# Fitting a nanobody to a ParE-like toxin

The surface this nanobody covers is built from helices and a neighboring strand, with hydrophobic side chains lying among polar and charged ones. It belongs to a ParE-like toxin from a type II ParDE toxin-antitoxin system of Anaeroplasma.

Target sequence: MIYSYELTDLVIKDIDDTLNYISNKLCNKKAAIDLMNNIEACINNICAFPLSYSNCNYYLIKDDSIRHAVIKNYILVFKIYDNKIIFLRFKYSKQNKIL

Starting nanobody: EVQLQASGGGLVQAGGSLRLSCAASGRTRSILGYAWFRQAPGKEREFVTAIMRFGNIPSYTDSVKGRFTISRDNAKNTVYLEMNSLKPEDTAVYYCATHTHFSRQQGESEGDYLYWGQGTQVTVSS

Predicted structure:
């Protein structure tokens, strides 16, 4: 069974800011496209196998339904919610200790 | 399910401009990208332009580069097509489409897009 998904406003902004930085400030449109392709592939795999991903302490509240995936130097944080996945944040991996 | 409503078409003289809008509703938080296609009378539907929901990474078919500009407003779940320096060969029904995780990737093929609007007619007279 494939889960449906939703993107939060925060994850939309996180991904948007990251891709704009790579394509515009680093002047590397190809790397931004490649990263987006990896993000799409990761979303597809999460929706198929969400429990194969590790728990995430991104929030101070412990919650076994919050997990993350590693995409290059980034993490994609998501929550499993009944029959859907809620994508919460997309951030550089060294930022995992926020909060 | 995503529903798309395209608008802004009309009759314009060659050299003129139009702005198309396409508003998405329903499960809009699953949208990963937008595209515009067009179908002229007697021809197959063809790719015009696409933009990812994230970043500012548009792509255009060669015949519209420099004349057409795609943009989107993520807060309004709306994609736009600014069409300038219009030519009679731009006459077509213009369709907006969305890409979600059920599609493979943001691409130029009709099969890359799951949800489609009804279209809006653009007619460019000489």
């Amino acid at each position: 069974m494939i889960y449906s998904y939703e993107l939060t406003d925060l994850v939309i902004k996180d991904i948007d800011d990251t891709l704009n930085y790579i394509s515009n400030k680093l002047c590397n449109k190809k790397a931004a496209i490649d990263l987006m392709n990896n993000i799409e592939a990761c979303i597809n795999n999460i929706c198929a196998f969400p429990l194969s991903y590790s728990n995430c302490n991104y929030y101070l509240i412990k919650d076994d339904s919050i997990r993350h995936a590693v995409i290059k130097n980034y993490i994609l944080v998501f929550k499993i919610y009944d029959n859907k996945i809620i994508f919460l944040r997309f951030k550089y991996s060294k930022q995992n200790k926020i909060l | 399910e995503v529903q798309l409503q395209a608008s802004g078409g009309g009759l314009v003289q060659a050299g003129g401009s139009l702005r198309l809008s396409c508003a998405a509703s329903g499960r809009t938080r699953s949208i990963l990208g937008y595209a515009w296609f067009r179908q002229a009378p007697g021809k197959e539907r063809e790719f015009v332009t696409a933009i990812m929901r994230f970043g500012n990474i548009p792509s255009y078919t060669d015949s519209v580069k420099g004349r057409f500009t795609i943009s989107r407003d993520n807060a309004k779940n709306t994609v736009y097509l600014e069409m300038n320096s219009l030519k009679p060969e731009d006459t077509a029904v213009y369709y907006c489409a969305t890409h979600t995780h059920f599609s493979r990737q943001q691409g130029e093929s009709e099969g890359d897009y799951l949800y489609w609007g009804q279209g809006t007619q653009v007619t460019v007279s000489s």

At the outset, the binder's CDR1 loop runs along target Tyr5 to Asp9, CDR2 rests on the helices, and CDR3 reaches target Glu40. Each mutant is made from the parent sequence, meaning the best design so far, and compared with it. Residues are numbered sequentially along each chain, without an antibody scheme.

Every structure and effect on binding here is computed, so treat them as plausible guesses that nobody has measured.

## CDR2 and the helical face

What does F54I do to the binder?

Prediction: The mutant comes out behind. Binder Phe54 lies against target Leu7, Ile12, Ile15, Asp16 and Met36, and with isoleucine the binder cannot be placed reliably. A smaller, branched side chain probably covers this mostly hydrophobic patch less well.

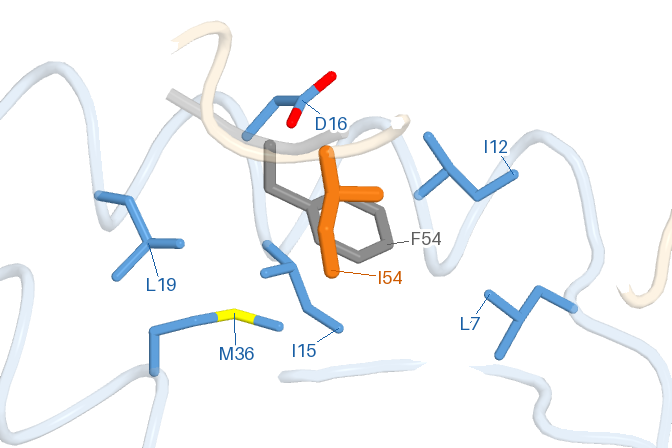
F54I, with the old side chain in gray, the new one in orange, and target residues including Ile12, Ile15 and Met36 in blue. In every panel, a dashed line is a polar contact in that particular model; some don't hold up in repeat predictions, and the text doesn't count them.

How does N56K fare?

Prediction: It is inferior by the score. Binder Asn56 hydrogen-bonds to target Asn20 through its backbone, and the mutant has no dependable pose. Lysine has the same backbone, so this contact does not explain the result.

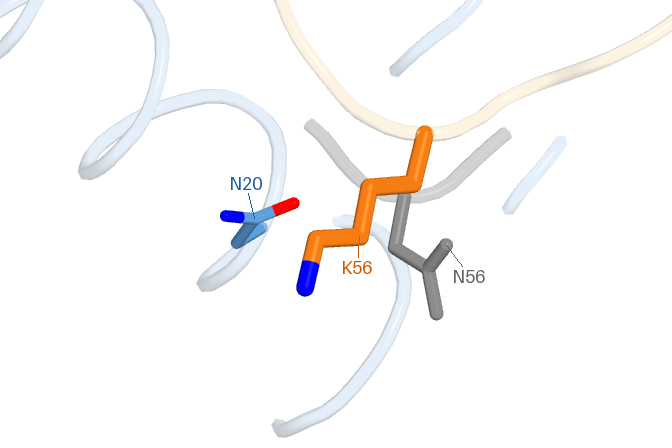
N56K beside target Asn20.

## The strand and its surroundings

What happens with S30D and R104K together?

Prediction: The pair is predicted to diminish binding. Binder Ser30 rests on target Tyr5 and makes a backbone hydrogen bond to it, while binder Arg104 has no consistent partner. The mutant's placement is uncertain, and neither change can be blamed alone.

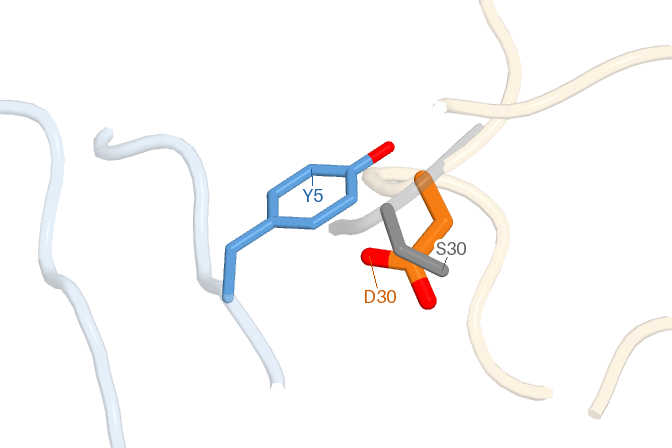
S30D beside target Tyr5.

What about S30V, I31Y, G55Y and R104H?

Prediction: This mutant comes out behind. In the parent, binder Ser30 meets target Tyr5, binder Ile31 grazes target Leu7, and the backbone of binder Gly55 bonds to target Asp16. No convincing complex emerges for the mutant. The tyrosines may crowd the interface, though their effects are not isolated.

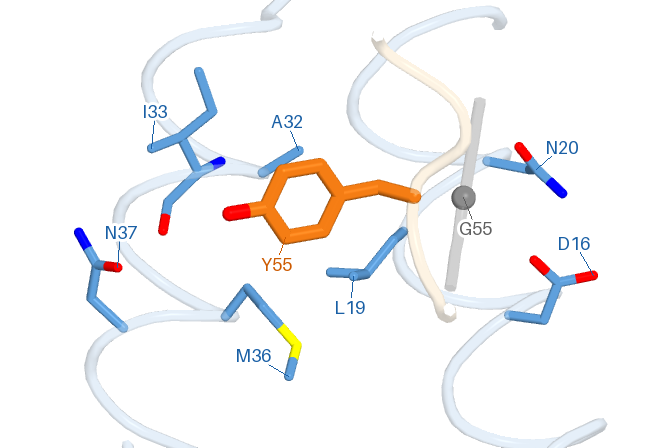
G55Y laid onto the parent's pose, near target Asp16, Leu19, Ile33 and Met36.

## Around target Ile33 and Glu40

How do I57L, T100N, H101K and Q105S work together?

Prediction: They come out ahead, and this becomes the parent sequence. Binder Leu57 keeps isoleucine's contacts with target Lys29, Ala32 and Ile33, and binder positions 100 and 101 still only brush target Tyr5. Where binder Gln105 skimmed target Asn37 and Glu40, Ser105 hydrogen-bonds to that glutamate through both backbone and side chain. These bonds may contribute, but the credit belongs to the whole set.

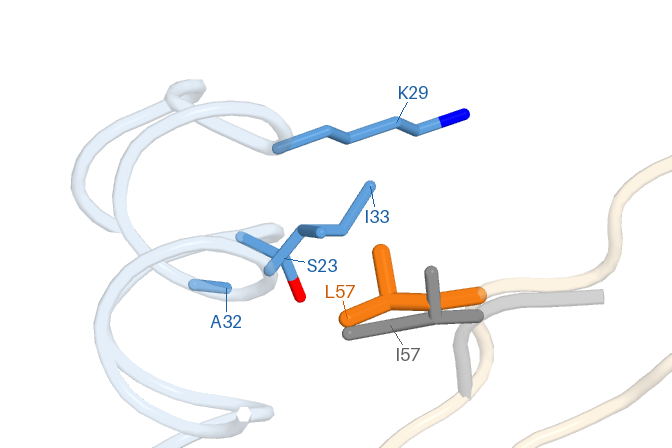
I57L with target Ser23, Lys29, Ala32 and Ile33.

What follows from S30F and H99K?

Prediction: The mutant is far inferior by the score. Binder Ser30 had bonded to target Tyr5, and binder His99 to target Glu40. Lysine might seem a natural partner for glutamate, but the double mutant yields no trustworthy pose in which to check.

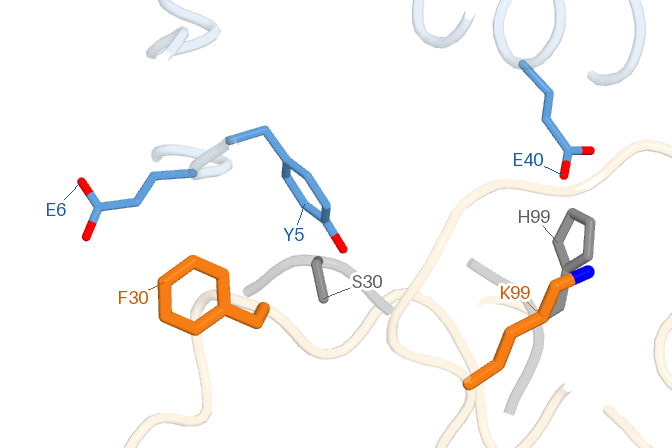
S30F and H99K with target Tyr5, Glu6 and Glu40.

## CDR1 and its neighbors

Where do R29S, I31N, L57F and S103T leave the design?

Prediction: It comes out far behind. Binder Arg29 had packed against target Glu6, hydrogen-bonded to the target Leu7 backbone and formed a salt bridge with target Asp9. Binder Leu57 lay on a helix, while binder Ile31 and Ser103 made only glancing contacts. With the mutant's pose unresolved, the cause is open.

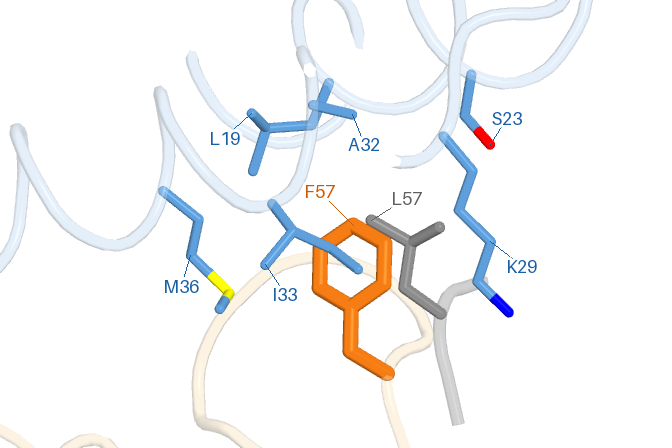
L57F among target residues including Lys29, Ala32 and Ile33.

What does R29S do alone?

Prediction: It is predicted to diminish binding sharply. This change is enough to leave the binder without a reliable pose. The current parent seems to depend on arginine's reach and charge along target Glu6 to Asp9.

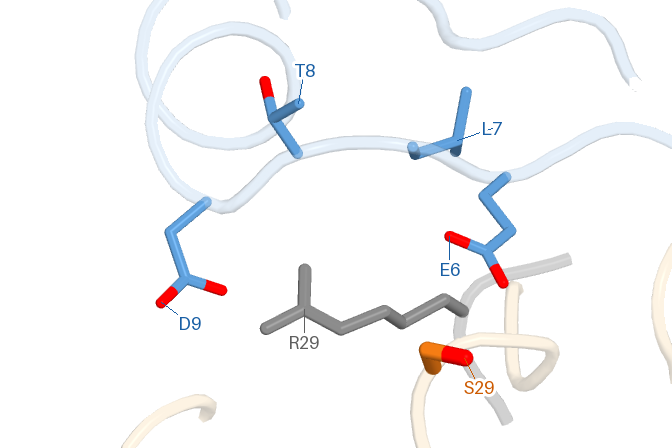
R29S with target Glu6, Leu7, Thr8 and Asp9.

And L32R?

Prediction: The mutant falls far behind. Binder Leu32 touches target Glu40, which suggests an opportunity for a salt bridge, yet arginine gives no credible complex. The hydrophobic target residues nearby may accommodate a long, charged side chain poorly.

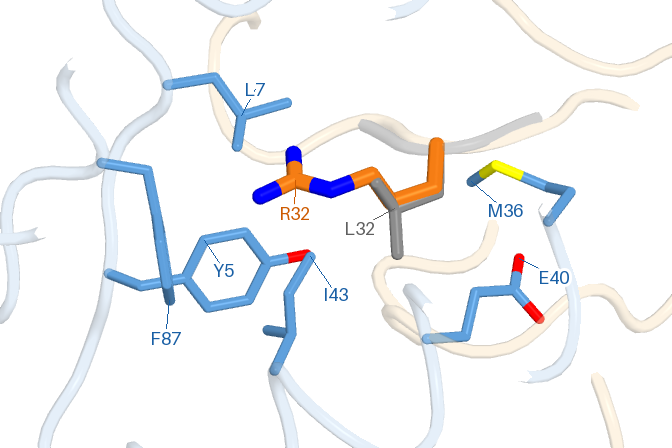
L32R laid onto the parent's pose, near target Leu7, Met36, Glu40 and Ile43.

## The helices beneath CDR2 and CDR3

What is the effect of F102Y with S105R?

Prediction: The pair is inferior by the score. Binder Phe102 touched target Ile2, whereas Tyr102 lies against target Asn37, Glu40, Ala41 and Asn44. Binder Arg105 loses serine's hydrogen bonds to target Glu40 and finds no steady partner, which may outweigh the new packing.

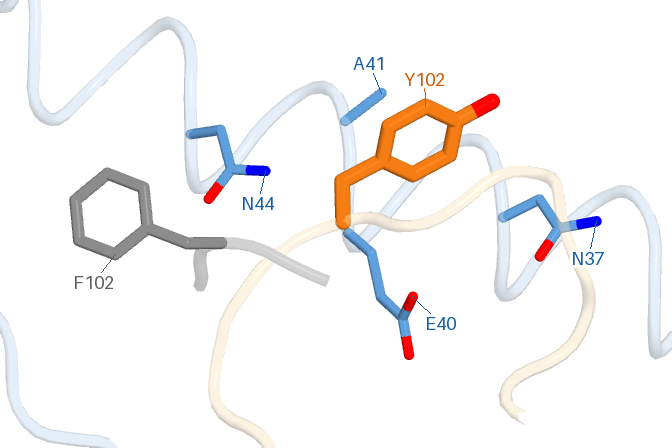
F102Y, with the old binder laid onto the new pose, beside target Asn37, Glu40, Ala41 and Asn44.

How does G55L compare with its parent?

Prediction: It is predicted to boost binding and is carried forward. Binder Gly55 offered a backbone hydrogen bond to target Asp16, whereas Leu55 nestles against target Leu19, Ala32, Ile33 and Met36. Covering this hydrophobic surface plausibly explains the gain.

Other contacts shift too. Binder Arg104 engages target Asn37 and Glu40, and binder Arg29 adds packing against target Asp9. Binder Leu57 leaves target Ala32, and binder Arg72 loses its salt bridge to target Asp16.

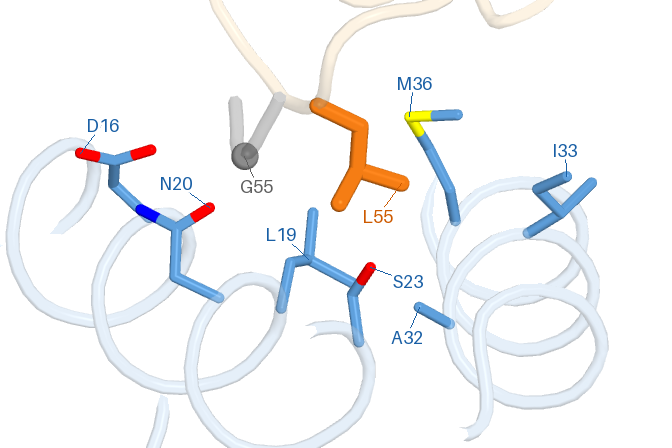
G55L with target residues including Leu19, Ala32, Ile33 and Met36.

What do R29S and F102L do in this parent?

Prediction: They come out far behind. Binder Arg29 now contacts only target Asp9. Binder Phe102 is now modelled among target Ile15, Met36, Ile39, Glu40 and Ile43, with its backbone bonded to target Tyr5. The mutant cannot be placed with confidence, and either change could be responsible.

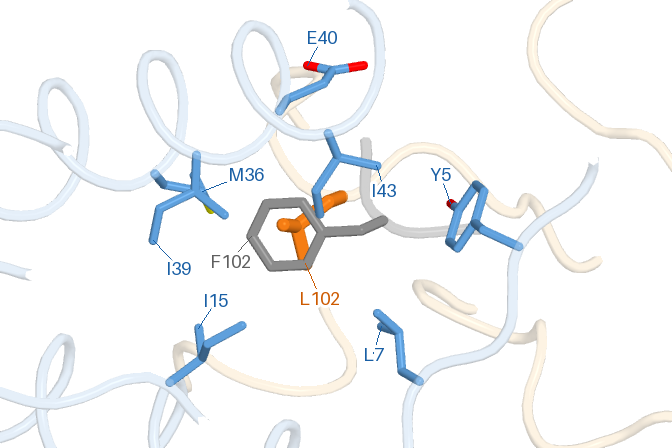
F102L with target residues including Tyr5, Ile15, Ile39 and Ile43.

How does F54I fare with binder Leu55 next door?

Prediction: It is far inferior by the score. Binder Ile54 keeps the ring's contacts with target Ile12, Ile15 and Asp16 but misses target Leu19. Binder Arg53 also loses target Ile12, and binder Leu55 loses target Ala32 and Ile33, suggesting that the ring helps seat the whole loop.

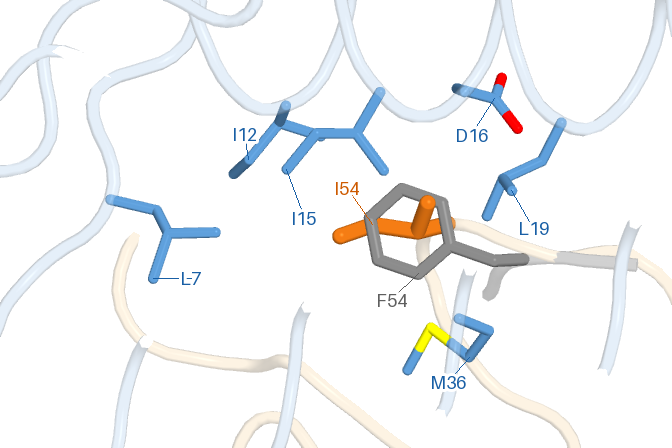
F54I with target residues including Ile12, Ile15, Asp16 and Leu19.

What about F102L by itself?

Prediction: It is predicted to diminish binding greatly. With leucine replacing the ring among target Ile15, Met36, Ile39 and Ile43, no dependable pose remains. Leucine is hydrophobic too, so the site probably needs phenylalanine's size or flat shape.

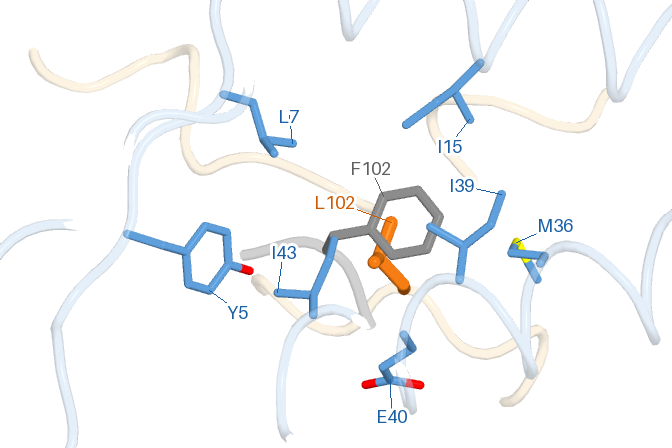
F102L near target Ile15, Met36, Ile39 and Ile43.

## From target Asp9 to Met36

What happens when R29S is paired with M52S?

Prediction: The mutant comes out ahead and becomes the parent sequence. Binder Ser29 hydrogen-bonds to target Asp9 in place of arginine's salt bridge. Binder Ser52 only grazes target Met36, where methionine had packed. Binder Phe54 gains contact with that target residue, while binder Leu55 and Arg104 lose it.

R29S alone was very costly when arginine also gripped the strand. Its reduced role in the later parent may make serine acceptable, or M52S may compensate. The pair does not separate these explanations.

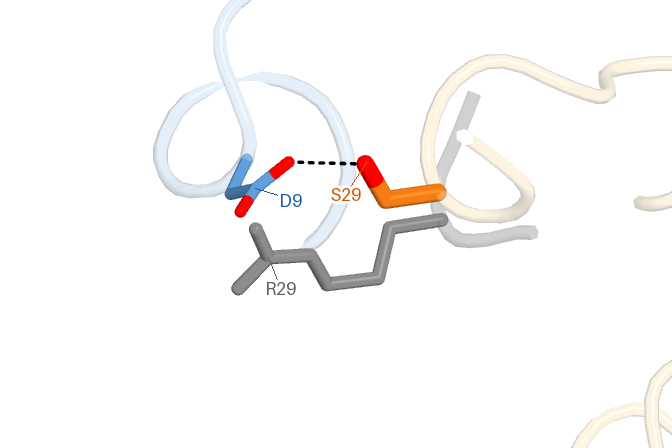
R29S beside target Asp9.

How do F54A and F102L fare together?

Prediction: They are far inferior by the score. Both binder rings had covered hydrophobic surface around target Ile15 and Met36, and without them the pose is unresolved. This agrees with the single mutants at these positions.

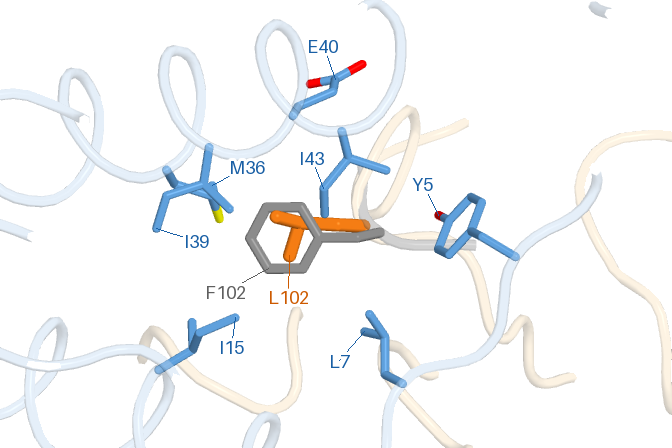
F102L with target residues including Ile15, Met36 and Ile43.

What comes of L32F, S52N, L55S and S103K?

Prediction: The mutant lands far behind. Binder Phe32 keeps target Ile12 and adds Leu7, but binder Asn52 and Ser55 have no lasting contacts, and binder Lys103 loses serine's hydrogen bond to target Glu40. Binder Phe54 and Leu57 also release target Ile12 and Ile33, respectively. Losing the hydrophobic packing of binder Leu55 is one likely contributor.

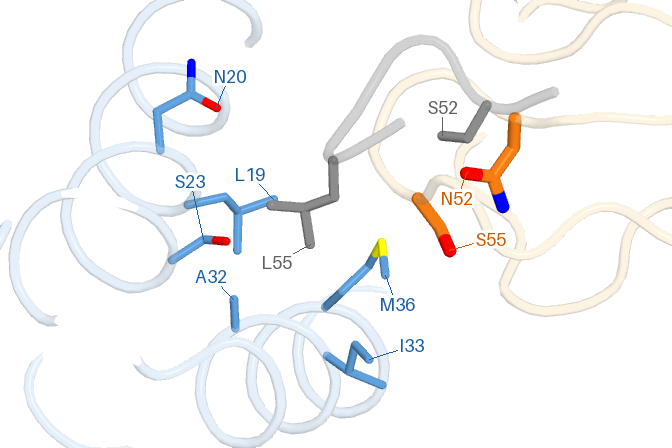
L55S and S52N near target Leu19, Ala32, Ile33 and Met36.

What does F54P do?

Prediction: It is predicted to diminish binding steeply. Binder Pro54 still touches target Asp16, Leu19 and Met36 but no longer reaches target Ile12 or Ile15. Binder Leu55 regains target Met36, apparently too little to make up for the ring.

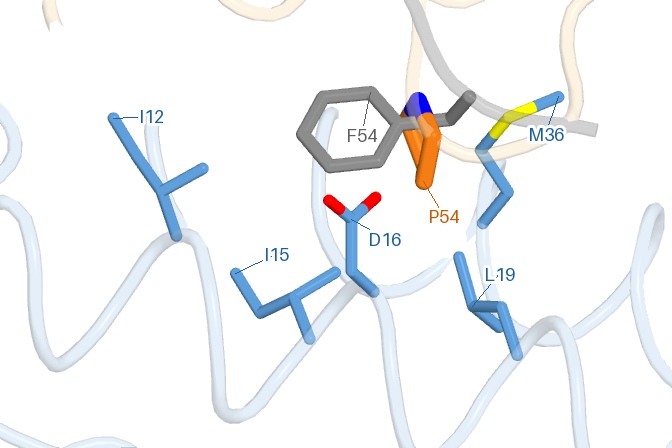
F54P with target Ile12, Ile15, Asp16, Leu19 and Met36.

How does S52F fare?

Prediction: It comes out about level, and the parent keeps serine. Binder Phe52 and Leu57 pick up target Met36, while binder Phe54 loses it and binder Arg104 leaves target Ile33 and Asn37. The gains and losses seem to cancel.

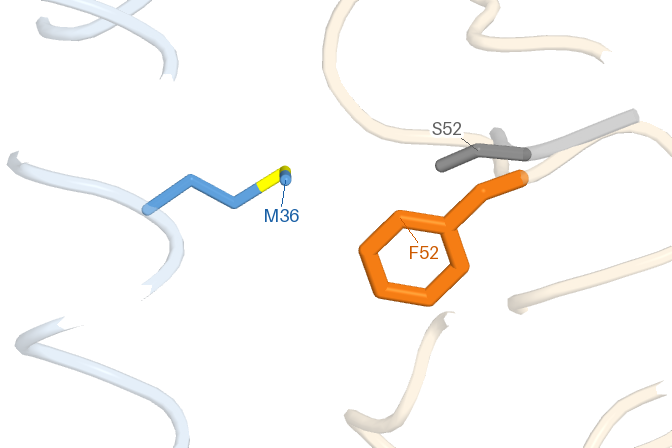
S52F beside target Met36.

## The whole interface

The best design carries R29S, M52S, G55L, I57L, T100N, H101K and Q105S. It comes out far ahead of the starting nanobody in the prediction, and its interface is modelled with confidence.

Final sequence: EVQLQASGGGLVQAGGSLRLSCAASGRTSSILGYAWFRQAPGKEREFVTAISRFLNLPSYTDSVKGRFTISRDNAKNTVYLEMNSLKPEDTAVYYCATHNKFSRSQGESEGDYLYWGQGTQVTVSS

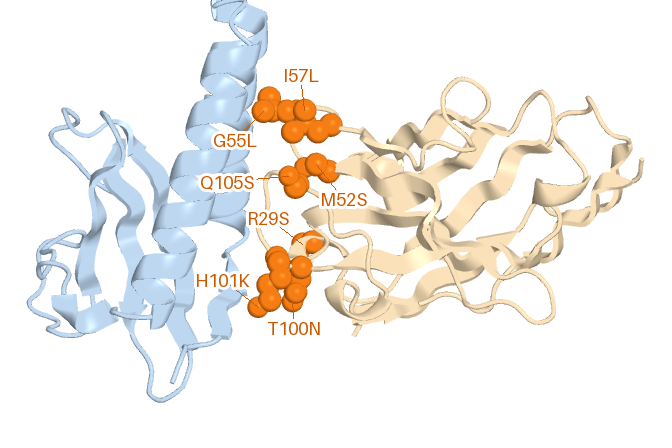
The final complex, with the target in pale blue, the binder in pale orange, and side chains that differ from the start as orange spheres.

The predictions favor a binder that covers the hydrophobic face of the target's helices with two aromatic rings and a leucine. Binder Phe54 spans target Ile12, Ile15, Leu19 and Met36, binder Phe102 sits among target Ile15, Met36, Ile39 and Ile43, and binder Leu55 covers target Leu19, Ala32 and Ile33. Binder Leu32 and Leu57 extend that packing.

Around this center, the favored design uses polar contacts. Binder Ser29 bonds to target Asp9, while binder Ser103 and the Arg104 backbone bond to target Glu40. Binder position 52 accepts either serine or phenylalanine.

The predictions argue against smaller, nonaromatic side chains at binder positions 54 and 102, and against arginine at 32. They also favor keeping binder Arg29 for as long as it grips the target's strand, so check what a residue does in the current pose before replacing it.